# Shaping an antibody against a Bacillota carbohydrate-binding protein

Target, a carbohydrate-binding protein from a Bacillota bacterium (possibly one domain): MFKNGVLTPDMVSQGEPVTVEYDGLLSRCGADHIYLHYGFDGWHDSRTIPMSHRPVAGYMATVVADGSEEVNFCFKDSANNWDNNSGWNWNCKIK

Starting antibody Fv: VH: QVQLVQSGAEVKKPGSSVKVSCKASGYTFTGHLLHWVRQAPGQGLEWIGWIDPEYGIAEYNEKFKGKATITADESTNTAYMELSSLRSEDTAVYYCARFRSRDGRAYWGQGTLVTVSS VL: DIQMTQSPSTLSASVGDRVTITCRSSQSLLSSSGSNLVEWYQQKPGKAPKLLIYKASTLQSGVPARFSGSGSGTEFTLTISSLQPDDFATYYCFQTYSPLYTFGQGTKVEVK

Modelled complex:
């Protein structure tokens, strides 16, 4: 699923890896460091991890789908700007 | 068992700074966000910000940007919140907390009273 | 930021009364999986807050059955079906829809 510069699977099995690719607002505004902020089932067990930058593929991170219903995503840079999809965030369903 | 133990009460003069500590035990410190919450006398709870201790990445409520600085020390399982340029309106109880996780529980420190008076 | 507005700010009640506290959010808190991402906390003077309800309507373990939560989208309610002496406290709604968390301003339930 591609939405507003973010590519994720629509759905994954519980415990499987989820690869998140990002080339949204923060990347286009020239941020030097981008972080994936993620959580489960309504931002439980939230974490913020650095994303790997690849010049052609944009920013990328992989997390384990360690929830029961969904993985929640948004992004931040090192200057405390957020890309939260205009408040909607992004989600990957867990089956 | 999860515990969050905070440093003791502080009395400070306006213009100074204070650093409140929160020592975590009973869980993997780097595996969870740790939050700070303020409560001024007779007032409600206000979320200040969080830190991810593994990477030292913090985020703040806009109201507290420039006032609060949240840090963590993995080697001692301790989070810190520093308040700068203290004013009388910074007088409050400050809590550290680990919000509800998949284990179904939320954990709070005992609170630290910071009093700012001339 | 998501704003959380509670009403009333203060409520006077007697033991045995049915107490209702309302929380309204500035945007929908309904997740893509269908959960309402609101929690309710109870706080007594000098004590840390205690979680009562999560996902708008699910009771935390060990919380008495007289507490219940309801609502969806932008409006949520905490109900105490028969107020007990232990229930005089301040209650806060709390949103977890955003990683920039927000408390309501609180509702103090006090003796009439």
């Amino acid at each position: 699923m591609f939405k507003n510069g973010v590519l994720t699977p629509d759905m994954v099995s519980q415990g499987e890896p989820v690869t998140v690719e990002y080339d949204g607002l923060l990347s286009r505004c020239g941020a030097d460091h981008i972080y994936l902020h993620y959580g489960f089932d309504g931002w439980h067990d939230s974490r913020t991890i650095p994303m790997s930058h690849r010049p052609v593929a944009g920013y990328m991170a992989t997390v384990v789908a360690d929830g029961s219903e969904e993985v929640n995503f948004c992004f931040k840079d090192s200057a405390n700007n957020w890309d939260n999809n205009s408040g909607w965030n992004w989600n990957c369903k867990i089956k | 068992q999860v515990q969050l133990v905070q440093s003791g009460a502080e009395v400070k003069k306006p213009g100074s700074s204070v650093k409140v500590s929160c020592k975590a035990s009973g869980y993997t410190f780097t595996g969870h966000l740790l939050h700070w919450v303020r409560q001024a006398p007779g007032q409600g709870l206000e979320w200040i910000g969080w830190i991810d201790p593994e990477y030292g990445i913090a985020e703040y409520n806009e109201k507290f940007k420039g006032k609060a600085t949240i840090t963590a020390d993995e080697s001692t399982n301790t989070a810190y919140m520093e308040l700068s340029s203290l004013r009388s309106e910074d007088t409050a109880v400050y809590y550290c907390a680990r919000f509800r996780s998949r284990d179904g529980r939320a954990y709070w420190g005992q609170g630290t009273l910071v009093t700012v008076s001339s | 930021d998501i704003q959380m507005t509670q009403s009333p700010s203060t409520l006077s009640a007697s033991v045995g009364d049915r107490v209702t506290i309302t929380c309204r959010s500035s945007q929908s808190l309904l997740s893509s999986s269908g959960s309402n991402l609101v929690e309710w906390y109870q706080q007594k003077p000098g004590k840390a807050p205690k979680l009562l309800i999560y996902k708008a309507s699910t009771l935390q373990s060990g919380v008495p059955a007289r507490f219940s939560g309801s609502g969806s989208g932008t409006e949520f309610t905490l109900t105490i079906s028969s107020l007990q002496p232990d229930d005089f406290a301040t209650y806060y709604c709390f949103q977890t829809y955003s990683p920039l968390y927000t408390f309501g301003q609180g509702t103090k339930v006090e003796v009439k």

H: and L: mark the antibody's heavy and light chains, and residues without a prefix belong to the target. Numbering is sequential along each chain.

The site includes a loop from D41 to S46, the strand from R47 to P50, a largely aromatic patch (H37, W43, C74, W82) and the acidic D66, E69 and E70. Every structure and binding outcome here comes from computation, with nothing measured.

## L:Y97→F

In CDR-L3, the backbone of L:Y97 hydrogen-bonds to W43. What happens when its ring loses the hydroxyl?

Prediction: The mutant comes out ahead, and the replacement is kept. The backbone bond persists, and the contacts offer no clear reason for the gain.

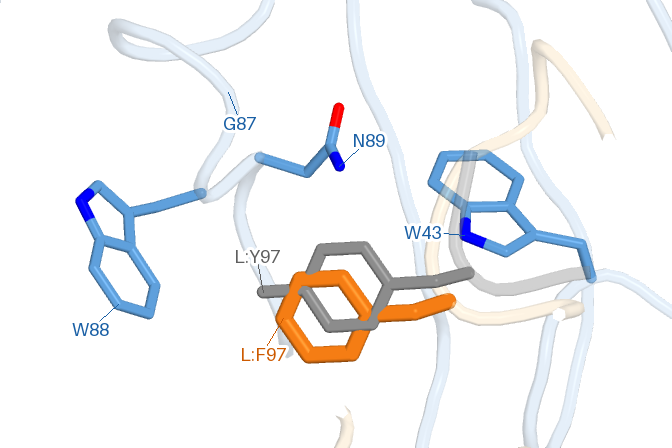
L:Y97→F near W43 and W88, with the old side chain gray, the new one orange and target residues blue. Dashes in these pictures mark polar contacts in a single prediction; the text goes by what most predictions agree on, which may be fewer bonds.

## H:Y55→I and L:P99→N

H:Y55 rests against I49 and P50, and L:P99 against H37 and W43. How do isoleucine and asparagine fare?

Prediction: The calculation strongly disfavors the pair relative to the best design so far and finds no reliable binding pose. A polar amide may suit the aromatic patch poorly, but either replacement could be responsible.

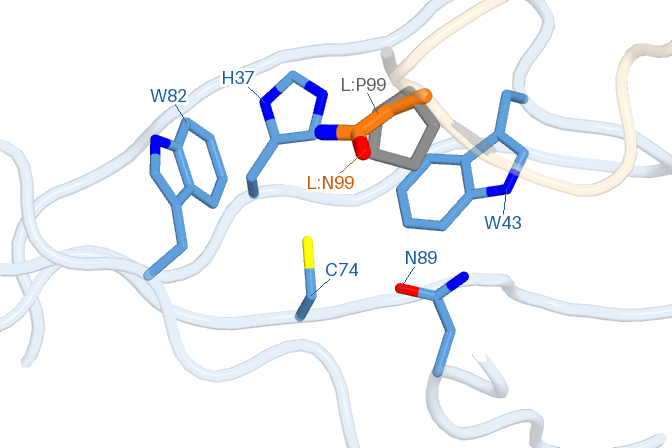
L:P99→N beside H37, W43, C74 and W82.

## H:G31→S, H:S101→R, H:R102→S and L:S32→Y

H:G31 grazes R47, H:S101 grazes D45, H:R102 forms salt bridges with D45 and D66, and L:S32 hydrogen-bonds to E70. What follows from replacing all four?

Prediction: This mutant falls far behind, and its placement is uncertain. An arginine one position earlier may not reach the same acids, though the other replacements cloud that reading.

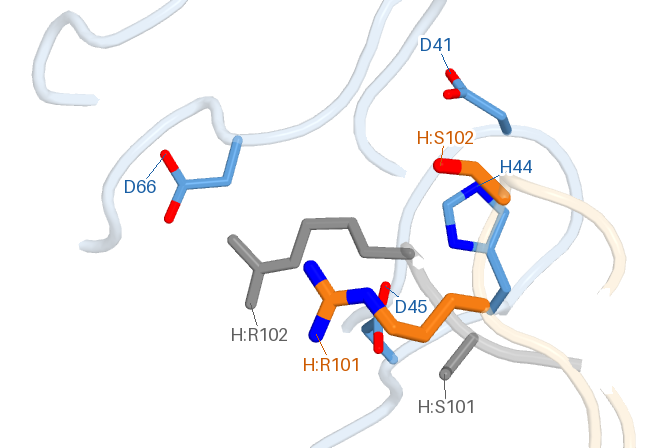
H:R102→S and H:S101→R near D45 and D66, laid onto the earlier design's pose.

## H:R102→N

In CDR-H3, H:R102 lies against D45 and D66 and pairs with their charges. What does a shorter, neutral side chain do?

Prediction: Asparagine is disfavored, so arginine stays. No dependable pose emerges, but the acids probably favor a long, positively charged partner.

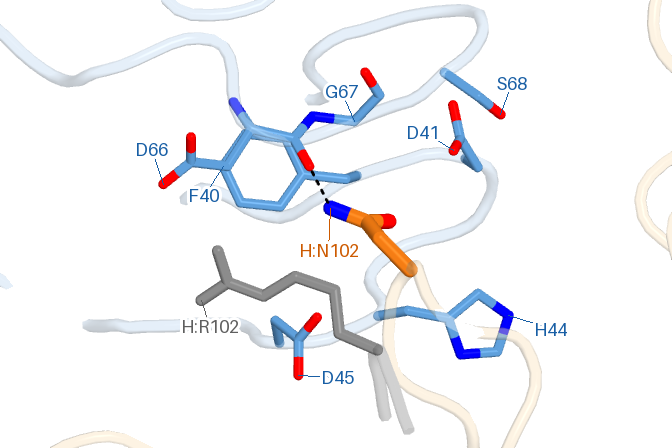
H:R102→N near D41, D45 and D66.

## H:D52→W and H:Y55→I

In CDR-H2, H:D52 forms a salt bridge with R47 and a hydrogen bond to the T48 backbone, while H:Y55 meets I49 and P50. How do two hydrophobic replacements compare?

Prediction: They come out far behind, without a trustworthy pose. Tryptophan cannot make the salt bridge and may crowd the strand. H:Y55→I has now appeared in two disfavored mutants and may also contribute.

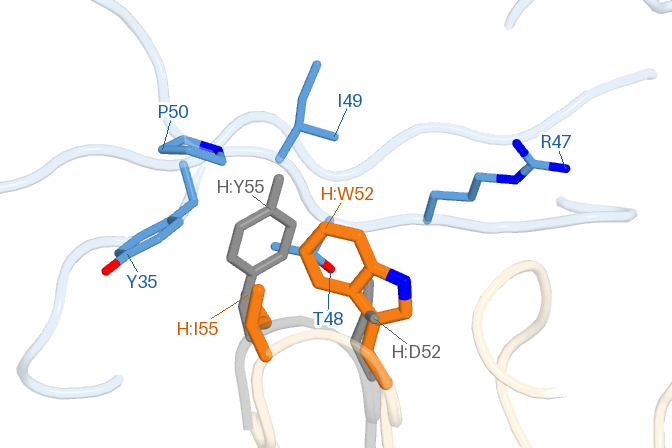
H:D52→W and H:Y55→I along R47, T48, I49 and P50.

## H:T30→I, H:D52→E, L:L37→F and L:F97→S

H:T30 and L:F97 hydrogen-bond through their backbones to R47 and W43, respectively. H:D52 engages R47 and T48, and L:L37 touches G42. How does this combination fare?

Prediction: It is strongly favored, and all four replacements carry forward. Both backbone bonds survive. The longer H:E52 keeps the salt bridge and adds packing against R47, while L:F37 spreads across D41, G42 and E70. Nearby, L:E39 and L:T96 gain contacts with H44. Fuller packing plausibly helps, but this mutant cannot single out one cause.

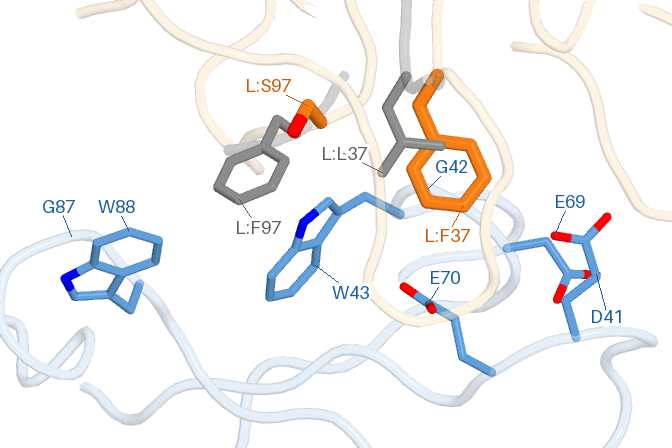
L:L37→F and L:F97→S near D41, G42, W43 and E70.

## H:G31→D, H:E52→K, H:S101→G and L:F37→L

The H:G31 backbone and the H:E52 carboxylate both engage R47. H:S101 brushes D45, and L:F37 covers D41, G42 and E70. What happens when all four change?

Prediction: The mutant trails by a wide margin and cannot be placed reliably. Repulsion between H:K52 and R47 is one possible cause, and loss of the L:F37 ring is another.

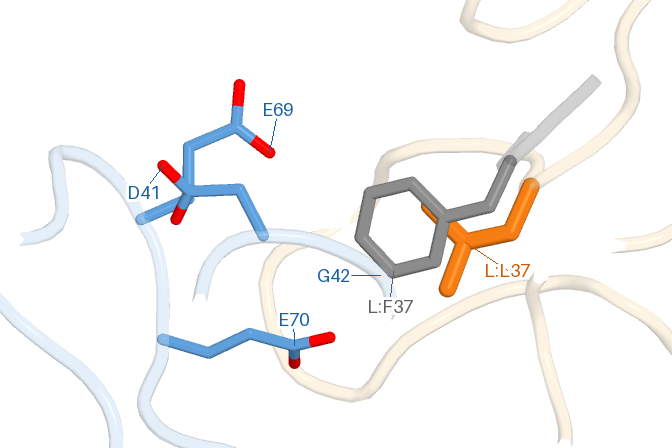
L:F37→L beside D41, G42, E69 and E70.

## L:P99→I

In the best design so far, L:P99 leans on W43. What does isoleucine do at this CDR-L3 position?

Prediction: The calculation favors it, and it is kept. L:I99 reaches H37, W43, C74 and W82, suggesting that a branched hydrocarbon fills this patch better. The gain comes even though H:E59 loses its salt bridge to K76 and its hydrogen bond to W82.

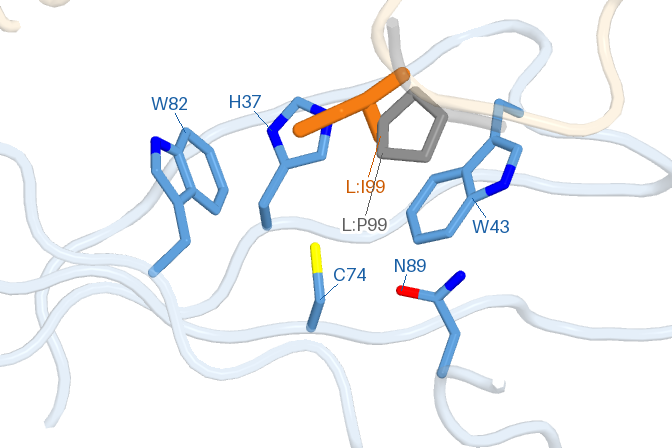
L:P99→I among H37, W43, C74 and W82.

## L:S97→F

L:S97 hydrogen-bonds to W43 through its backbone. What if phenylalanine returns?

Prediction: Phenylalanine comes out behind, and serine stays. The backbone bond is unchanged and does not explain the difference. With serine ahead of phenylalanine, and phenylalanine earlier ahead of tyrosine, smaller side chains may fit more easily here.

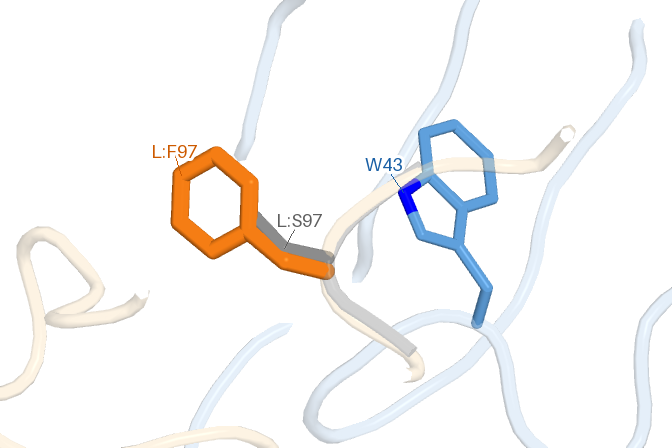
L:S97→F next to W43.

## H:G31→L, H:R100→E, L:S97→H and L:S98→E

H:R100 lies against H44 and hydrogen-bonds to it, and the L:S97 backbone bonds to W43. H:G31 only skims R47, as L:S98 does W43. What is the effect of replacing them together?

Prediction: The set is heavily disfavored. H:E100 sits near the like charge of D45 and lacks the H44 contacts, while the other three positions keep similar contacts. Repulsion is a plausible cause, though it is not tested alone.

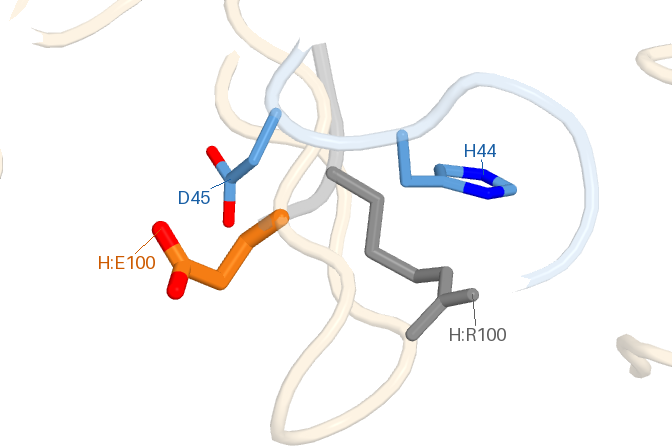
H:R100→E beside H44 and D45.

## H:R100→L, L:S32→G, L:F37→V and L:S98→R

H:R100 hydrogen-bonds to H44, and L:S32 to E70 and N91. L:F37 spans D41, G42 and E70, and L:S98 grazes W43. Where do three smaller residues and a new arginine leave the design?

Prediction: It ends up far behind. H:L100 still touches H44 but loses the hydrogen bond, and L:V37 reaches only G42. The L:G32 backbone bonds to E70 and K93, while L:R98 makes only glancing contacts. Reduced coverage of the target's loop may account for part of the drop.

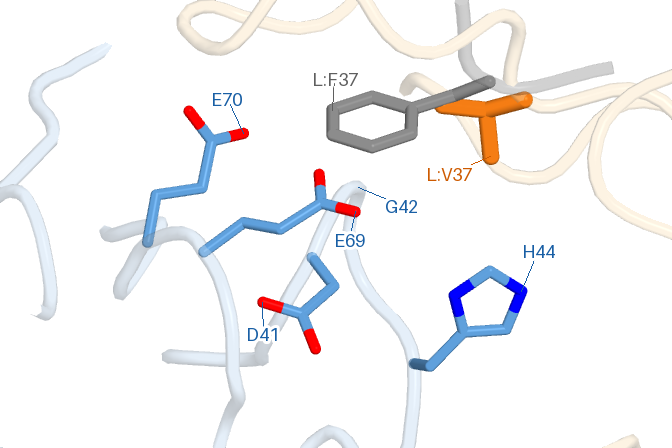
L:F37→V near D41, G42, H44 and E70.

## L:F37→L

In CDR-L1, L:F37 lies over D41, G42 and E70. What happens when leucine is the only replacement?

Prediction: The calculation strongly disfavors it, so phenylalanine remains. Leucine touches only G42. Both residues are hydrophobic, so the ring's broad, flat shape probably matters. This also suggests that L:L37→F contributed to the earlier combined gain.

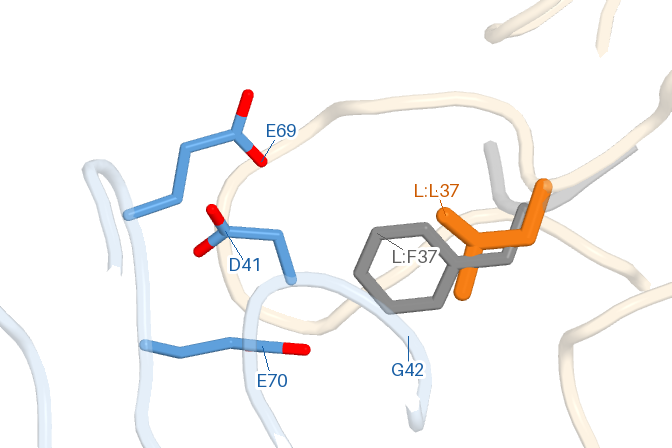
L:F37→L against D41, G42, E69 and E70.

## L:F37→Y and L:K55→R

L:F37 contacts D41, G42 and E70, while L:K55 in CDR-L2 forms a salt bridge with E69. How do tyrosine and arginine compare?

Prediction: The pair comes out ahead and is carried forward. L:Y37 preserves the ring's packing and adds hydrogen bonds to E69 and E70. L:R55 forms salt bridges with both D41 and E69 and hydrogen-bonds to S68. Extra donors likely suit this acidic cluster, though the two contributions cannot be separated.

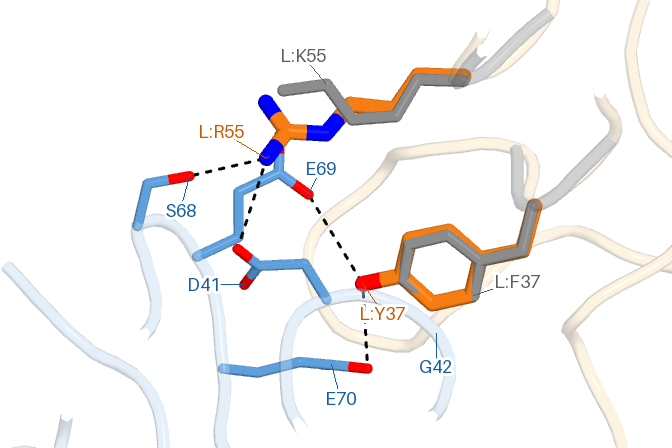
L:F37→Y and L:K55→R among D41, G42, S68, E69 and E70.

## L:Y37→R

L:Y37 covers D41, G42 and E70 and hydrogen-bonds to E69 and E70. How does a positive charge fare here?

Prediction: Arginine lands far behind the best design so far. It forms salt bridges with E69 and E70 and still meets D41 and G42, but no longer packs against E70. Charge pairing apparently cannot make up for the rigid ring.

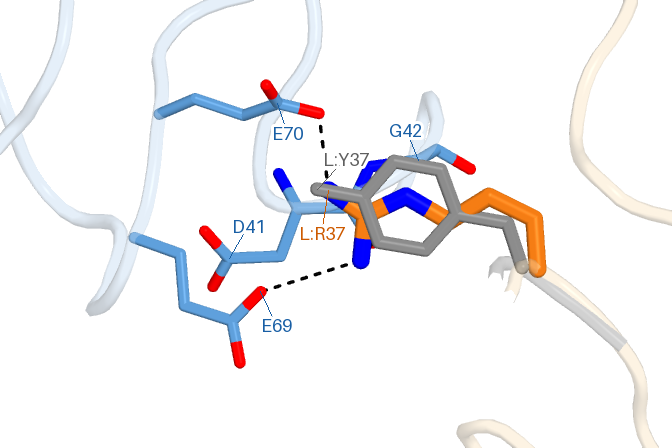
L:Y37→R beside D41, G42, E69 and E70.

## H:G31→S, L:Y37→L, L:T96→M and L:S97→Y

The backbones of H:G31 and L:S97 bond to R47 and W43, respectively. L:Y37 engages D41, G42, E69 and E70, while L:T96 bonds to the G42 backbone and touches H44. What do these four replacements bring?

Prediction: The mutant is disfavored by a large margin. L:L37 keeps only G42, L:M96 trades its G42 bond for packing, and H:S31 loses the R47 bond. New backbone bonds form from L:M96 to W43 and from L:Y97 to N89. Given the earlier leucine result, losing the L:Y37 ring probably contributes.

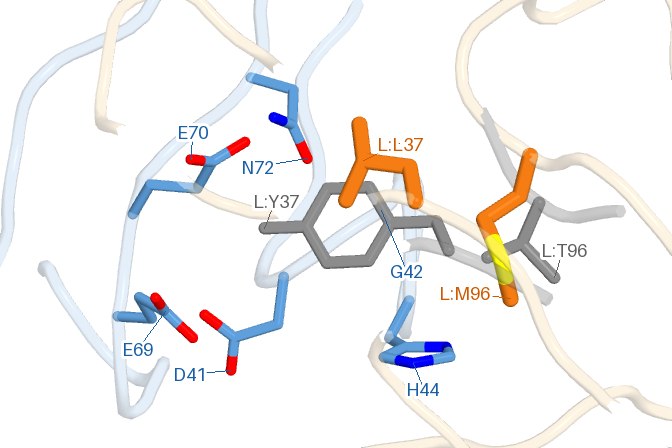
L:Y37→L and L:T96→M near G42, H44, E69 and E70.

## The final design and what the target wants

The best design overall carries H:T30→I, H:D52→E, L:L37→Y, L:K55→R, L:Y97→S and L:P99→I. It comes out far ahead of the start in the prediction, with a confidently modelled interface.

Final sequence: VH: QVQLVQSGAEVKKPGSSVKVSCKASGYTFIGHLLHWVRQAPGQGLEWIGWIEPEYGIAEYNEKFKGKATITADESTNTAYMELSSLRSEDTAVYYCARFRSRDGRAYWGQGTLVTVSS VL: DIQMTQSPSTLSASVGDRVTITCRSSQSLLSSSGSNYVEWYQQKPGKAPKLLIYRASTLQSGVPARFSGSGSGTEFTLTISSLQPDDFATYYCFQTSSILYTFGQGTKVEVK

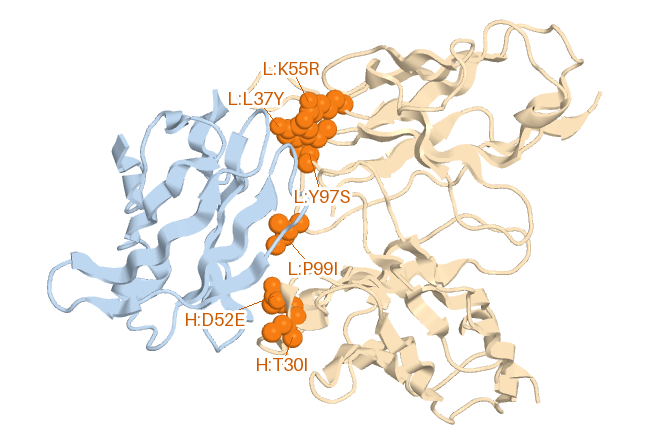
The whole final complex, with the target pale blue, the binder pale orange and side chains that differ from the start as orange spheres.

The predictions most clearly favor an aromatic ring at L:37, lying across D41, G42 and E70. Tyrosine there, together with arginine at L:55, adds polar contacts to the surrounding acids. Single replacements also favor hydrophobic isoleucine over proline at L:99, small serine over phenylalanine at L:97, and positively charged arginine over asparagine at H:102.

Evidence from combined replacements is less direct. It favors keeping an acid at H:52 opposite R47, tyrosine at H:55 against P50, and arginine at H:100 against H44.

The calculations argue against leucine or arginine at L:37. More tentatively, they discourage tryptophan or lysine at H:52, an acid at H:100 near D45, and a polar amide at L:99. Overall, they favor side chains that fit the target's surface closely, with complementary charge added where that fit is preserved.